Designing a nanobody against a putative pre-16S rRNA nuclease

The target is a bacterial putative pre-16S rRNA nuclease: MGRILGVDVGTRTLGLALSDEGGTVAMPLSVIRRSGLRRDIADLARLVREREVTEIVVGLPLGLDGAPGAMAEEARVVADRLAEATGLPVHRWDERLSTVAAERALLEADLSRRKRKRVVDKVAAALILQAFLDRRALGRAP

The starting nanobody, numbered sequentially along its chain: QVQLQESGGGLVQAGGSLRLSCAASGNTFSLFYMGWYRQAPGKEREFVAAIRLYGITYYADSVKGRFTISRDNAKNTVYLQMNSLKPEDTAVYYCASVFGVYWGQGTQVTVSS

Predicted structure:
């Protein structure tokens, strides 16, 4: 199995995580500063090729009532454009299906402002990717 | 915030066993996802095993079946039971929290032939 890329879409950044070759464990990879949708997609497509990525997971930060906010809609656009640009399976992960939202909130509360800036986005991407991997392993049907 | 202290490393013969401990302090979130990584001389740090607060475990293929990760939530301690040790398991073993946001200082494990 090739590697799986996890993406946390923010307003100013894209947080990235990558799975091991066995698709078991997510690891934070990097944070990209956003520079416009077209450039963002080109940068991600290049990374996908360089890291031999075979699947992509994009987190959808939906509200508790299920209504998409602006950030969930932006994440969906990024996911759609990545599918177009890479030709790879792109999974849209509803963050409510796991503990990702709660874990993200606790992470943000635990870190200093400086540490938040350096680490949160790629750790958030790892949380998203790990939730996807866990669901796949347990259900065999995600 | 989170402080991690490894113990239990040492010298052991191939085929032997060793148990590493990681005493952790911090809020409950920092303990949700705990793991062990290792780094041999001249190599990159690699994933070994991880455990979530409620018991789901993950293992690198190279250690699956030989190593067991566990946790004692009352003591905020994570353990790595290493059995059937091989010389290629020789490395500094690091405890990590939150996907490597927090690291311990490491403990040396040396497996002699």
């Amino acid at each position: 199995m090739g590697r799986i890329l996890g993406v946390d879409v923010g307003t100013r950044t894209l947080g990235l995580a990558l799975s091991d070759e066995g698709g078991t464990v997510a690891m934070p990879l990097s944070v990209i500063r956003r520079s416009g949708l077209r450039r963002d997609i080109a940068d991600l497509a290049r990374l996908v090729r360089e890291r031999e990525v075979t699947e992509i997971v994009v987190g959808l930060p939906l509200g508790l009532d299920g209504a998409p906010g602006a950030m969930a809609e932006e994440a969906r656009v990024v996911a759609d454009r990545l599918a177009e640009a890479t030709g790879l399976p792109v999974h849209r992960w509803d963050e409510r299906l796991s503990t990702v939202a709660a874990e993200r909130a606790l992470l943000e509360a635990d870190l200093s402002r400086r540490k938040r800036k350096r680490v949160v986005d790629k750790v958030a991407a790892a949380l998203i990717l790990q939730a996807f991997l866990d669901r796949r392993a347990l259900g065999r049907a995600p | 915030q989170v402080q991690l202290q490894e113990s239990g490393g040492g010298l052991v013969q191939a085929g032997g066993s060793l148990r590493l401990s990681c005493a952790a302090s911090g809020n409950t979130f920092s303990l949700f996802y705990m793991g062990w990584y290792r780094q041999a001389p001249g190599k990159e740090r690699e994933f070994v095993a991880a455990i979530r607060l409620y018991g789901i475990t993950y293992y690198a293929d190279s250690v699956k079946g030989r190593f067991t990760i566990s946790r004692d939530n009352a003591k905020n301690t994570v353990y790595l039971q290493m059995n059937s040790l091989k010389p290629e398991d020789t490395a500094v073993y690091y405890c990590a929290s939150v996907f490597g946001v927090y690291w311990g200082q490491g403990t040396q494990v040396t497996v002699s032939s």

All structures and binding outcomes here are computed predictions, and none has been measured.

Round 1. Does Y58→M in the binder's CDR2 do anything to binding? Yes, it is predicted to weaken it. Y58 rests against target T24, V25 and D134 and hydrogen-bonds to D134. Methionine has neither the ring nor the hydroxyl, which may explain why this variant cannot be placed reliably on the target. The starting design remains the baseline.

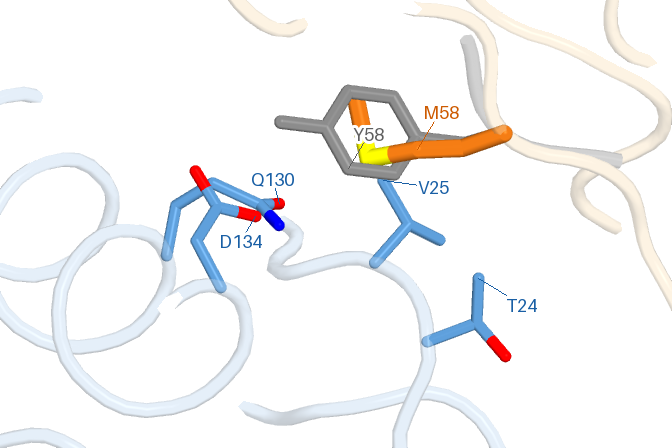
Y58→M, with the old side chain in gray, the new one in orange and target T24, V25, Q130 and D134 in blue. These views use one predicted model apiece and draw its polar contacts as dashes; the text counts only contacts that most of the models share.

Round 2. Is F99→T in CDR3 enhancing, neutral or detrimental? Strongly detrimental to predicted affinity. F99 lies on a hydrophobic patch formed by target P28, A126 and L127. Small, polar threonine probably cannot cover it, and no dependable bound structure emerges. F99 stays.

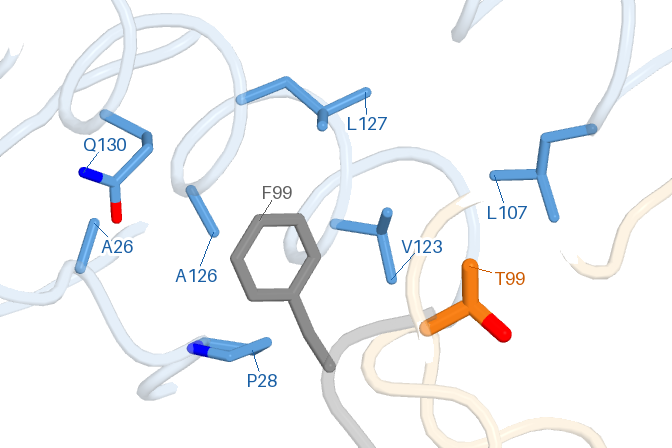
F99→T beside target P28, A126 and L127.

Round 3. What does V98→L in CDR3 mean for binding? Enhanced binding is predicted. Valine only grazes target L107 and V123, while the longer leucine settles against V123, plausibly burying more nonpolar surface. Binder F29 also gains contact with target D110, and F99 with V123, although binder S30 loses its hydrogen bond to D110 and Y102 leaves target L111. The swap joins the baseline.

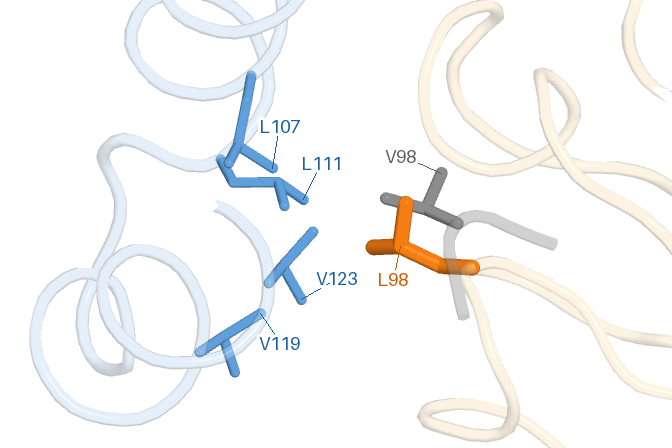
V98→L near target L107, L111, V119 and V123.

Round 4. How does N27→H + F99→I affect the bound state? The model finds it greatly destabilised, with no trustworthy arrangement. N27 in CDR1 touches target D110 and hydrogen-bonds to its backbone, while binder F99 spans target P28, V123, A126, L127 and Q130. Isoleucine is hydrophobic but lacks a broad ring; either swap could be responsible. Neither is kept.

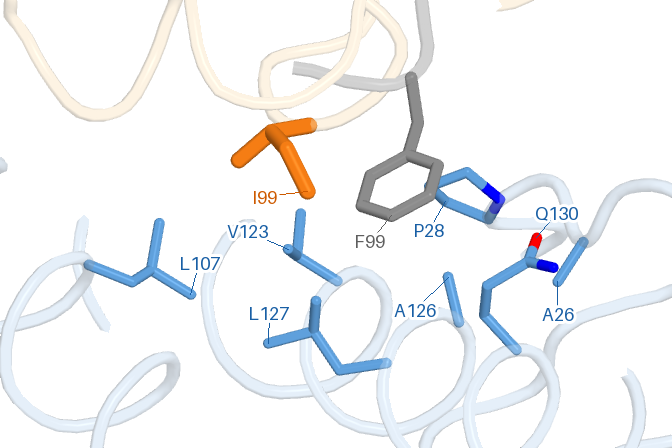
F99→I among target P28, V123, A126, L127 and Q130.

Round 5. Does Y58→R change binding at all? Yes, it sharply weakens predicted binding. The baseline's tyrosine covers target T24, V25, Q130 and D134. Arginine could in principle pair with D134, but its long, flexible side chain may fit poorly here, and the binder's placement becomes uncertain. The baseline stands.

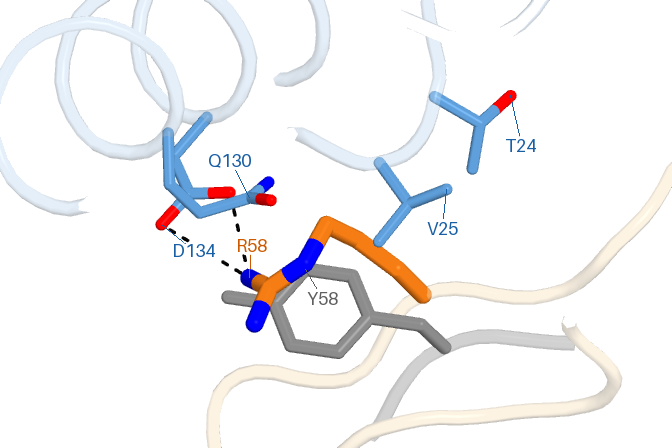
Y58→R beside target T24, V25, Q130 and D134.

Round 6. Does Y33→F in CDR1 count as enhancing, neutral or detrimental? Enhancing, by prediction. In the baseline Y33 only brushes target Q130, whereas phenylalanine sits against it. Removing the hydroxyl may let the ring fit more closely. Binder F29 loses contact with target E103, but the swap carries forward.

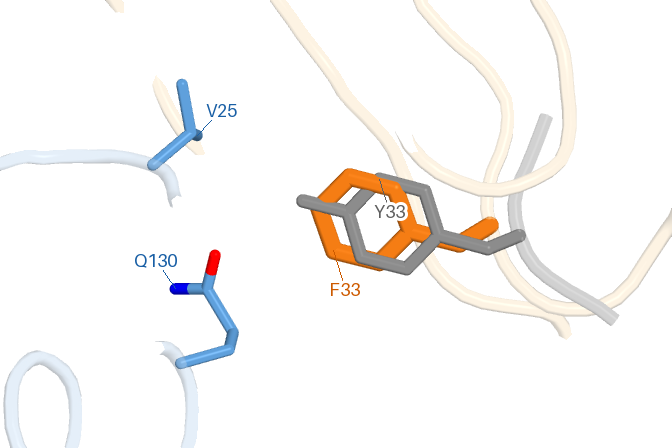
Y33→F near target V25 and Q130.

Round 7. What is the consequence of Y58→N? Greatly reduced binding is predicted. Tyrosine's broad contact and hydrogen bond give way to glancing contact with target Q130 and D134. Binder F32, F47 and L98 also lose contact with target E103, D20 and V123, respectively. New contacts from binder N27, R52 and Y54 apparently cannot compensate, and the baseline is unchanged.

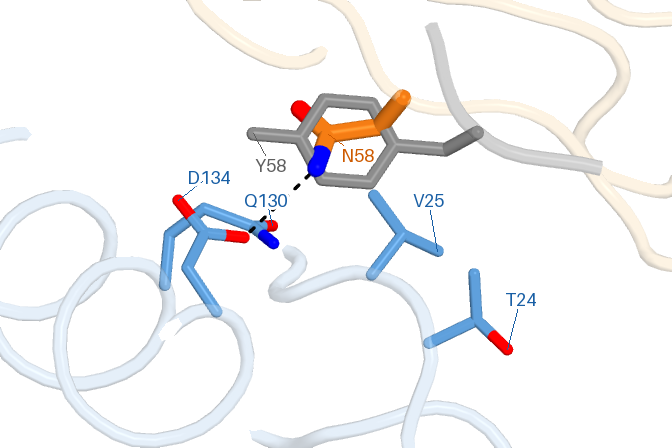
Y58→N with target T24, V25, Q130 and D134.

Round 8. What happens to the bound state with F32→I + Y58→N? It is stabilised in the model, and both swaps enter the baseline. In CDR1, residue 32 moves from target E103 and L127 to L106 and L107, helix leucines that suit an aliphatic partner. Binder N58 gives up tyrosine's packing but now hydrogen-bonds to target D134. Binder L53 gains target E103 and L106, and R52 gains Q130, while binder F29, F33 and Y37 each lose a contact. Since Y58→N alone scores so differently, F32→I accounts for the turnaround, perhaps by reseating the loops. Whether asparagine beats tyrosine alongside I32 is untested.

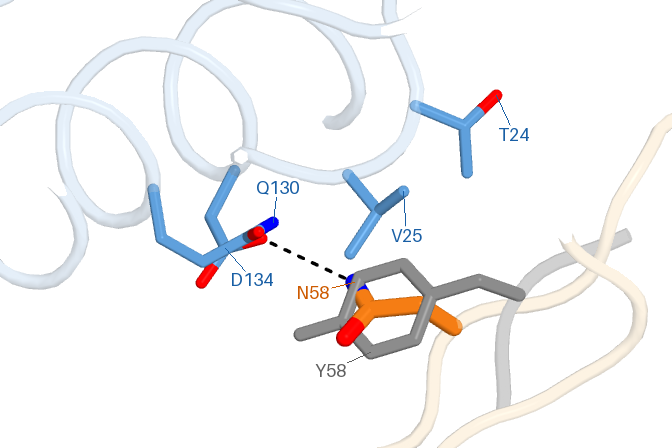
Y58→N, one of the paired swaps, beside target T24, V25, Q130 and D134.

Round 9. Does N58→Q + F99→S make a difference? Yes, computed binding is far weaker, with no reliable complex. Glutamine lengthens the side chain that bonds to target D134, and serine removes the ring covering target P28, A126, L127 and Q130. Round 2 makes the lost ring a likely cause, but the swaps are not separated. Both are dropped.

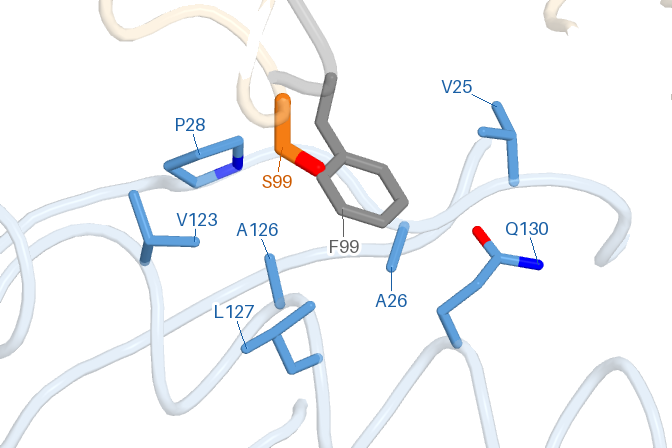
F99→S near target P28, A126, L127 and Q130.

Round 10. Is Y59→L in CDR2 helpful, neutral or harmful? About neutral for predicted affinity. Both side chains only skim target T24, so there is probably little to gain or lose. The baseline keeps Y59.

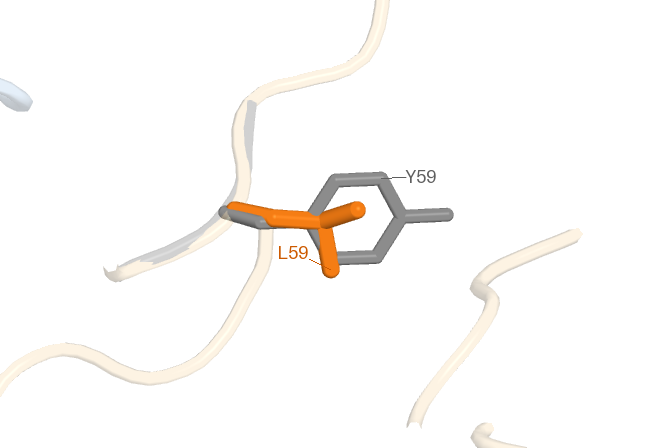
Y59→L, with no target residue close enough to be drawn.

Round 11. What does R52→N in CDR2 do to binding? Reduced binding is expected. Arginine forms salt bridges with target E103 and D134 and leans on Q130, while short, uncharged asparagine scarcely reaches D134. Binder L53 also leaves target E103 and L106. These losses seem to outweigh new contacts from binder F33, Y54 and N58, so R52 stays.

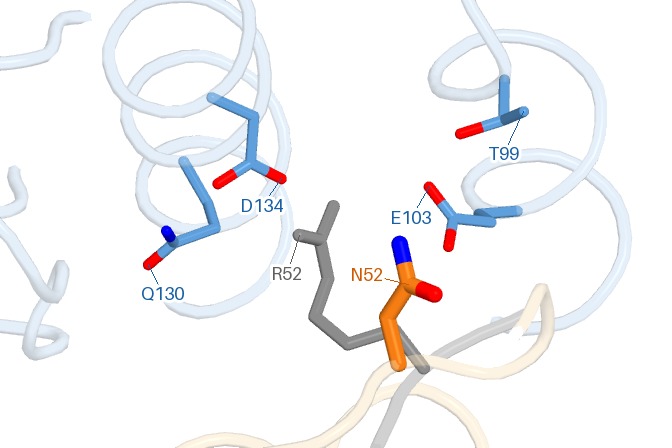
R52→N among target T99, E103, Q130 and D134.

Round 12. How does the bound state respond to T28→R + F99→A? It is heavily destabilised in the prediction, leaving the binder's position unresolved. T28 in CDR1 hydrogen-bonds to target D110 through both backbone and side chain. Bulky arginine may disturb that, while alanine at binder position 99 would leave much of the hydrophobic patch uncovered. Their shares are unknown, and neither is kept.

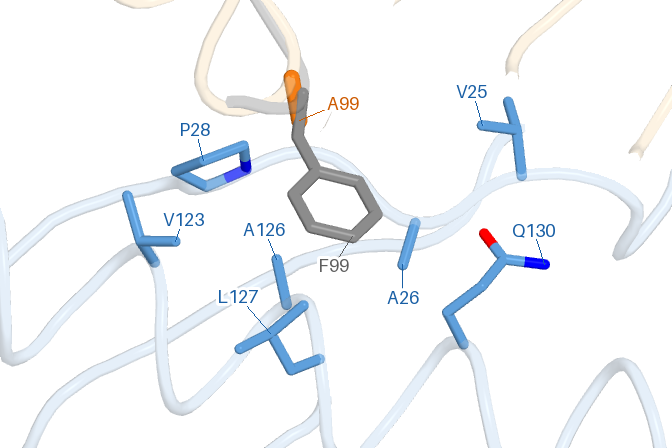
F99→A beside target P28, A126, L127 and Q130.

Round 13. Does F33→N alter binding? Yes, it is predicted to weaken it greatly. F33 now rests on target V25, whereas asparagine holds no consistent contact, plausibly because a short polar group is a poor partner for valine. Binder L98 regains target V123, but the swap is discarded.

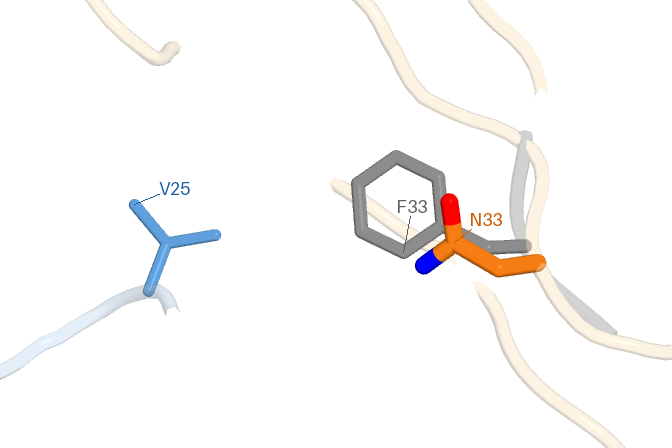
F33→N next to target V25.

Round 14. Is T28→S enhancing, neutral or detrimental? Roughly neutral in the model. Serine retains a hydroxyl and the side-chain hydrogen bond to target D110, though the backbone bond goes. Its new contact with target L106 may offset that, along with binder F29 reaching target L107 and L98 reaching V123. The baseline retains T28.

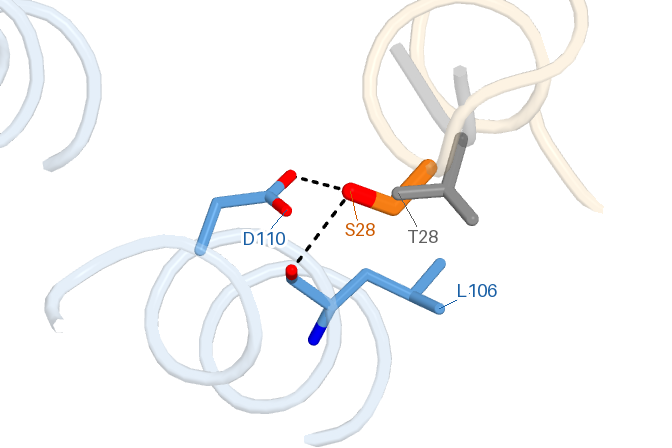
T28→S near target L106 and D110.

Round 15. What follows for binding from R52→T? A large predicted reduction. Threonine hardly meets target D134, both salt bridges vanish, and binder L53 again leaves target E103 and L106. Binder F29, F33 and Y54 gain contacts, yet this result and round 11 suggest the position needs arginine's reach and charge. R52 remains.

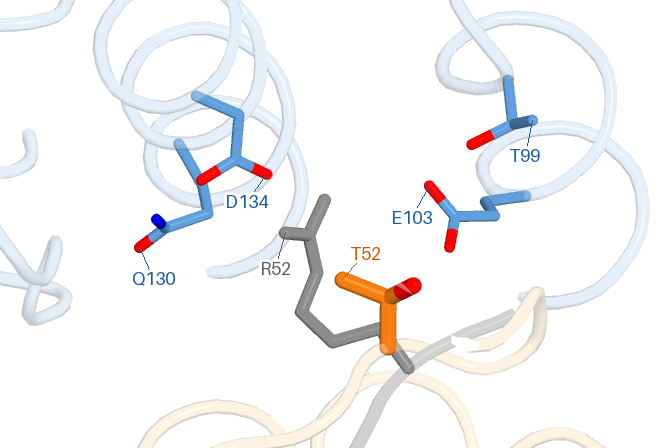
R52→T with target T99, E103, Q130 and D134.

Round 16. What is the impact of F99→L + Y102→F on the bound state? It is predicted to be severely destabilised, and no convincing complex forms. Binder Y102 in CDR3 only grazes target L111 and R116, while binder F99 is extensively engaged. Losing the ring at 99 is therefore the likelier cause, though unproven. Neither swap carries forward.

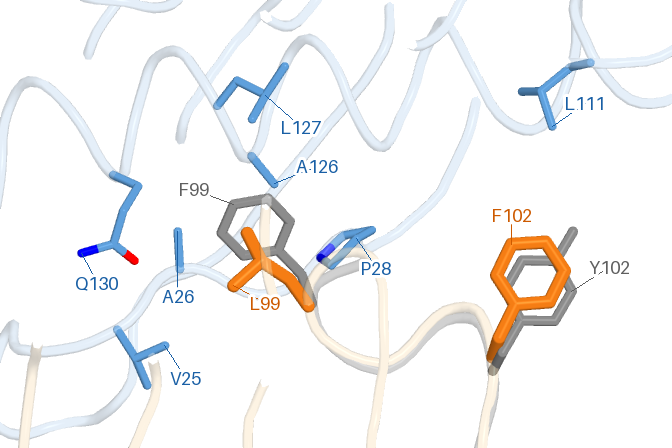
F99→L + Y102→F near target P28, L111, A126, L127 and Q130.

Round 17. Does I32→L do anything to binding? Yes, modelled binding becomes much weaker. Isoleucine touches target L106 and L107, but leucine keeps only L106, while binder L98 and F99 both gain target V123. The isomers differ in branching, so shape may matter, but the contacts do not explain so large a drop. I32 stays.

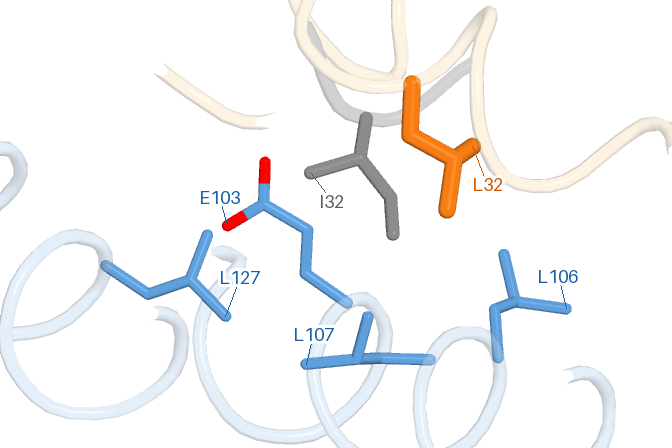
I32→L among target E103, L106, L107 and L127.

The best design is the baseline from round 8, carrying F32→I + Y33→F + Y58→N + V98→L. It is predicted to bind far better than the start, with a confidently modelled interface: QVQLQESGGGLVQAGGSLRLSCAASGNTFSLIFMGWYRQAPGKEREFVAAIRLYGITNYADSVKGRFTISRDNAKNTVYLQMNSLKPEDTAVYYCASLFGVYWGQGTQVTVSS

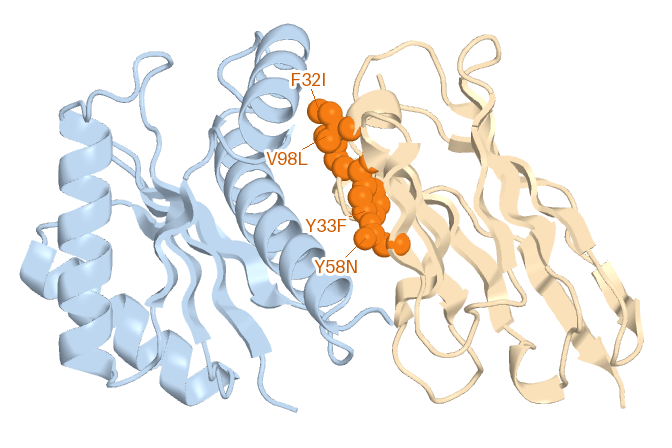
The final complex, with the target in pale blue, the binder in pale orange and side chains that differ from the start as orange spheres.

What does this target want from a binder? The predictions favor phenylalanine at binder position 99 over target P28, A126 and L127, and arginine at 52 bridging target E103 and D134. They also favor well-fitted hydrophobic side chains: isoleucine at 32 against target L106 and L107, phenylalanine at 33 against V25, and leucine at 98 near L107 and V123. Threonine or serine at 28 supplies a hydrogen bond to target D110. Position 58 does best when it hydrogen-bonds to target D134, which asparagine manages here only alongside I32.

They argue against short, uncharged residues at 52, asparagine at 33, leucine at 32, and methionine or arginine at 58. Every variant lacking F99 also fares far worse in the model, although only threonine is tested there alone.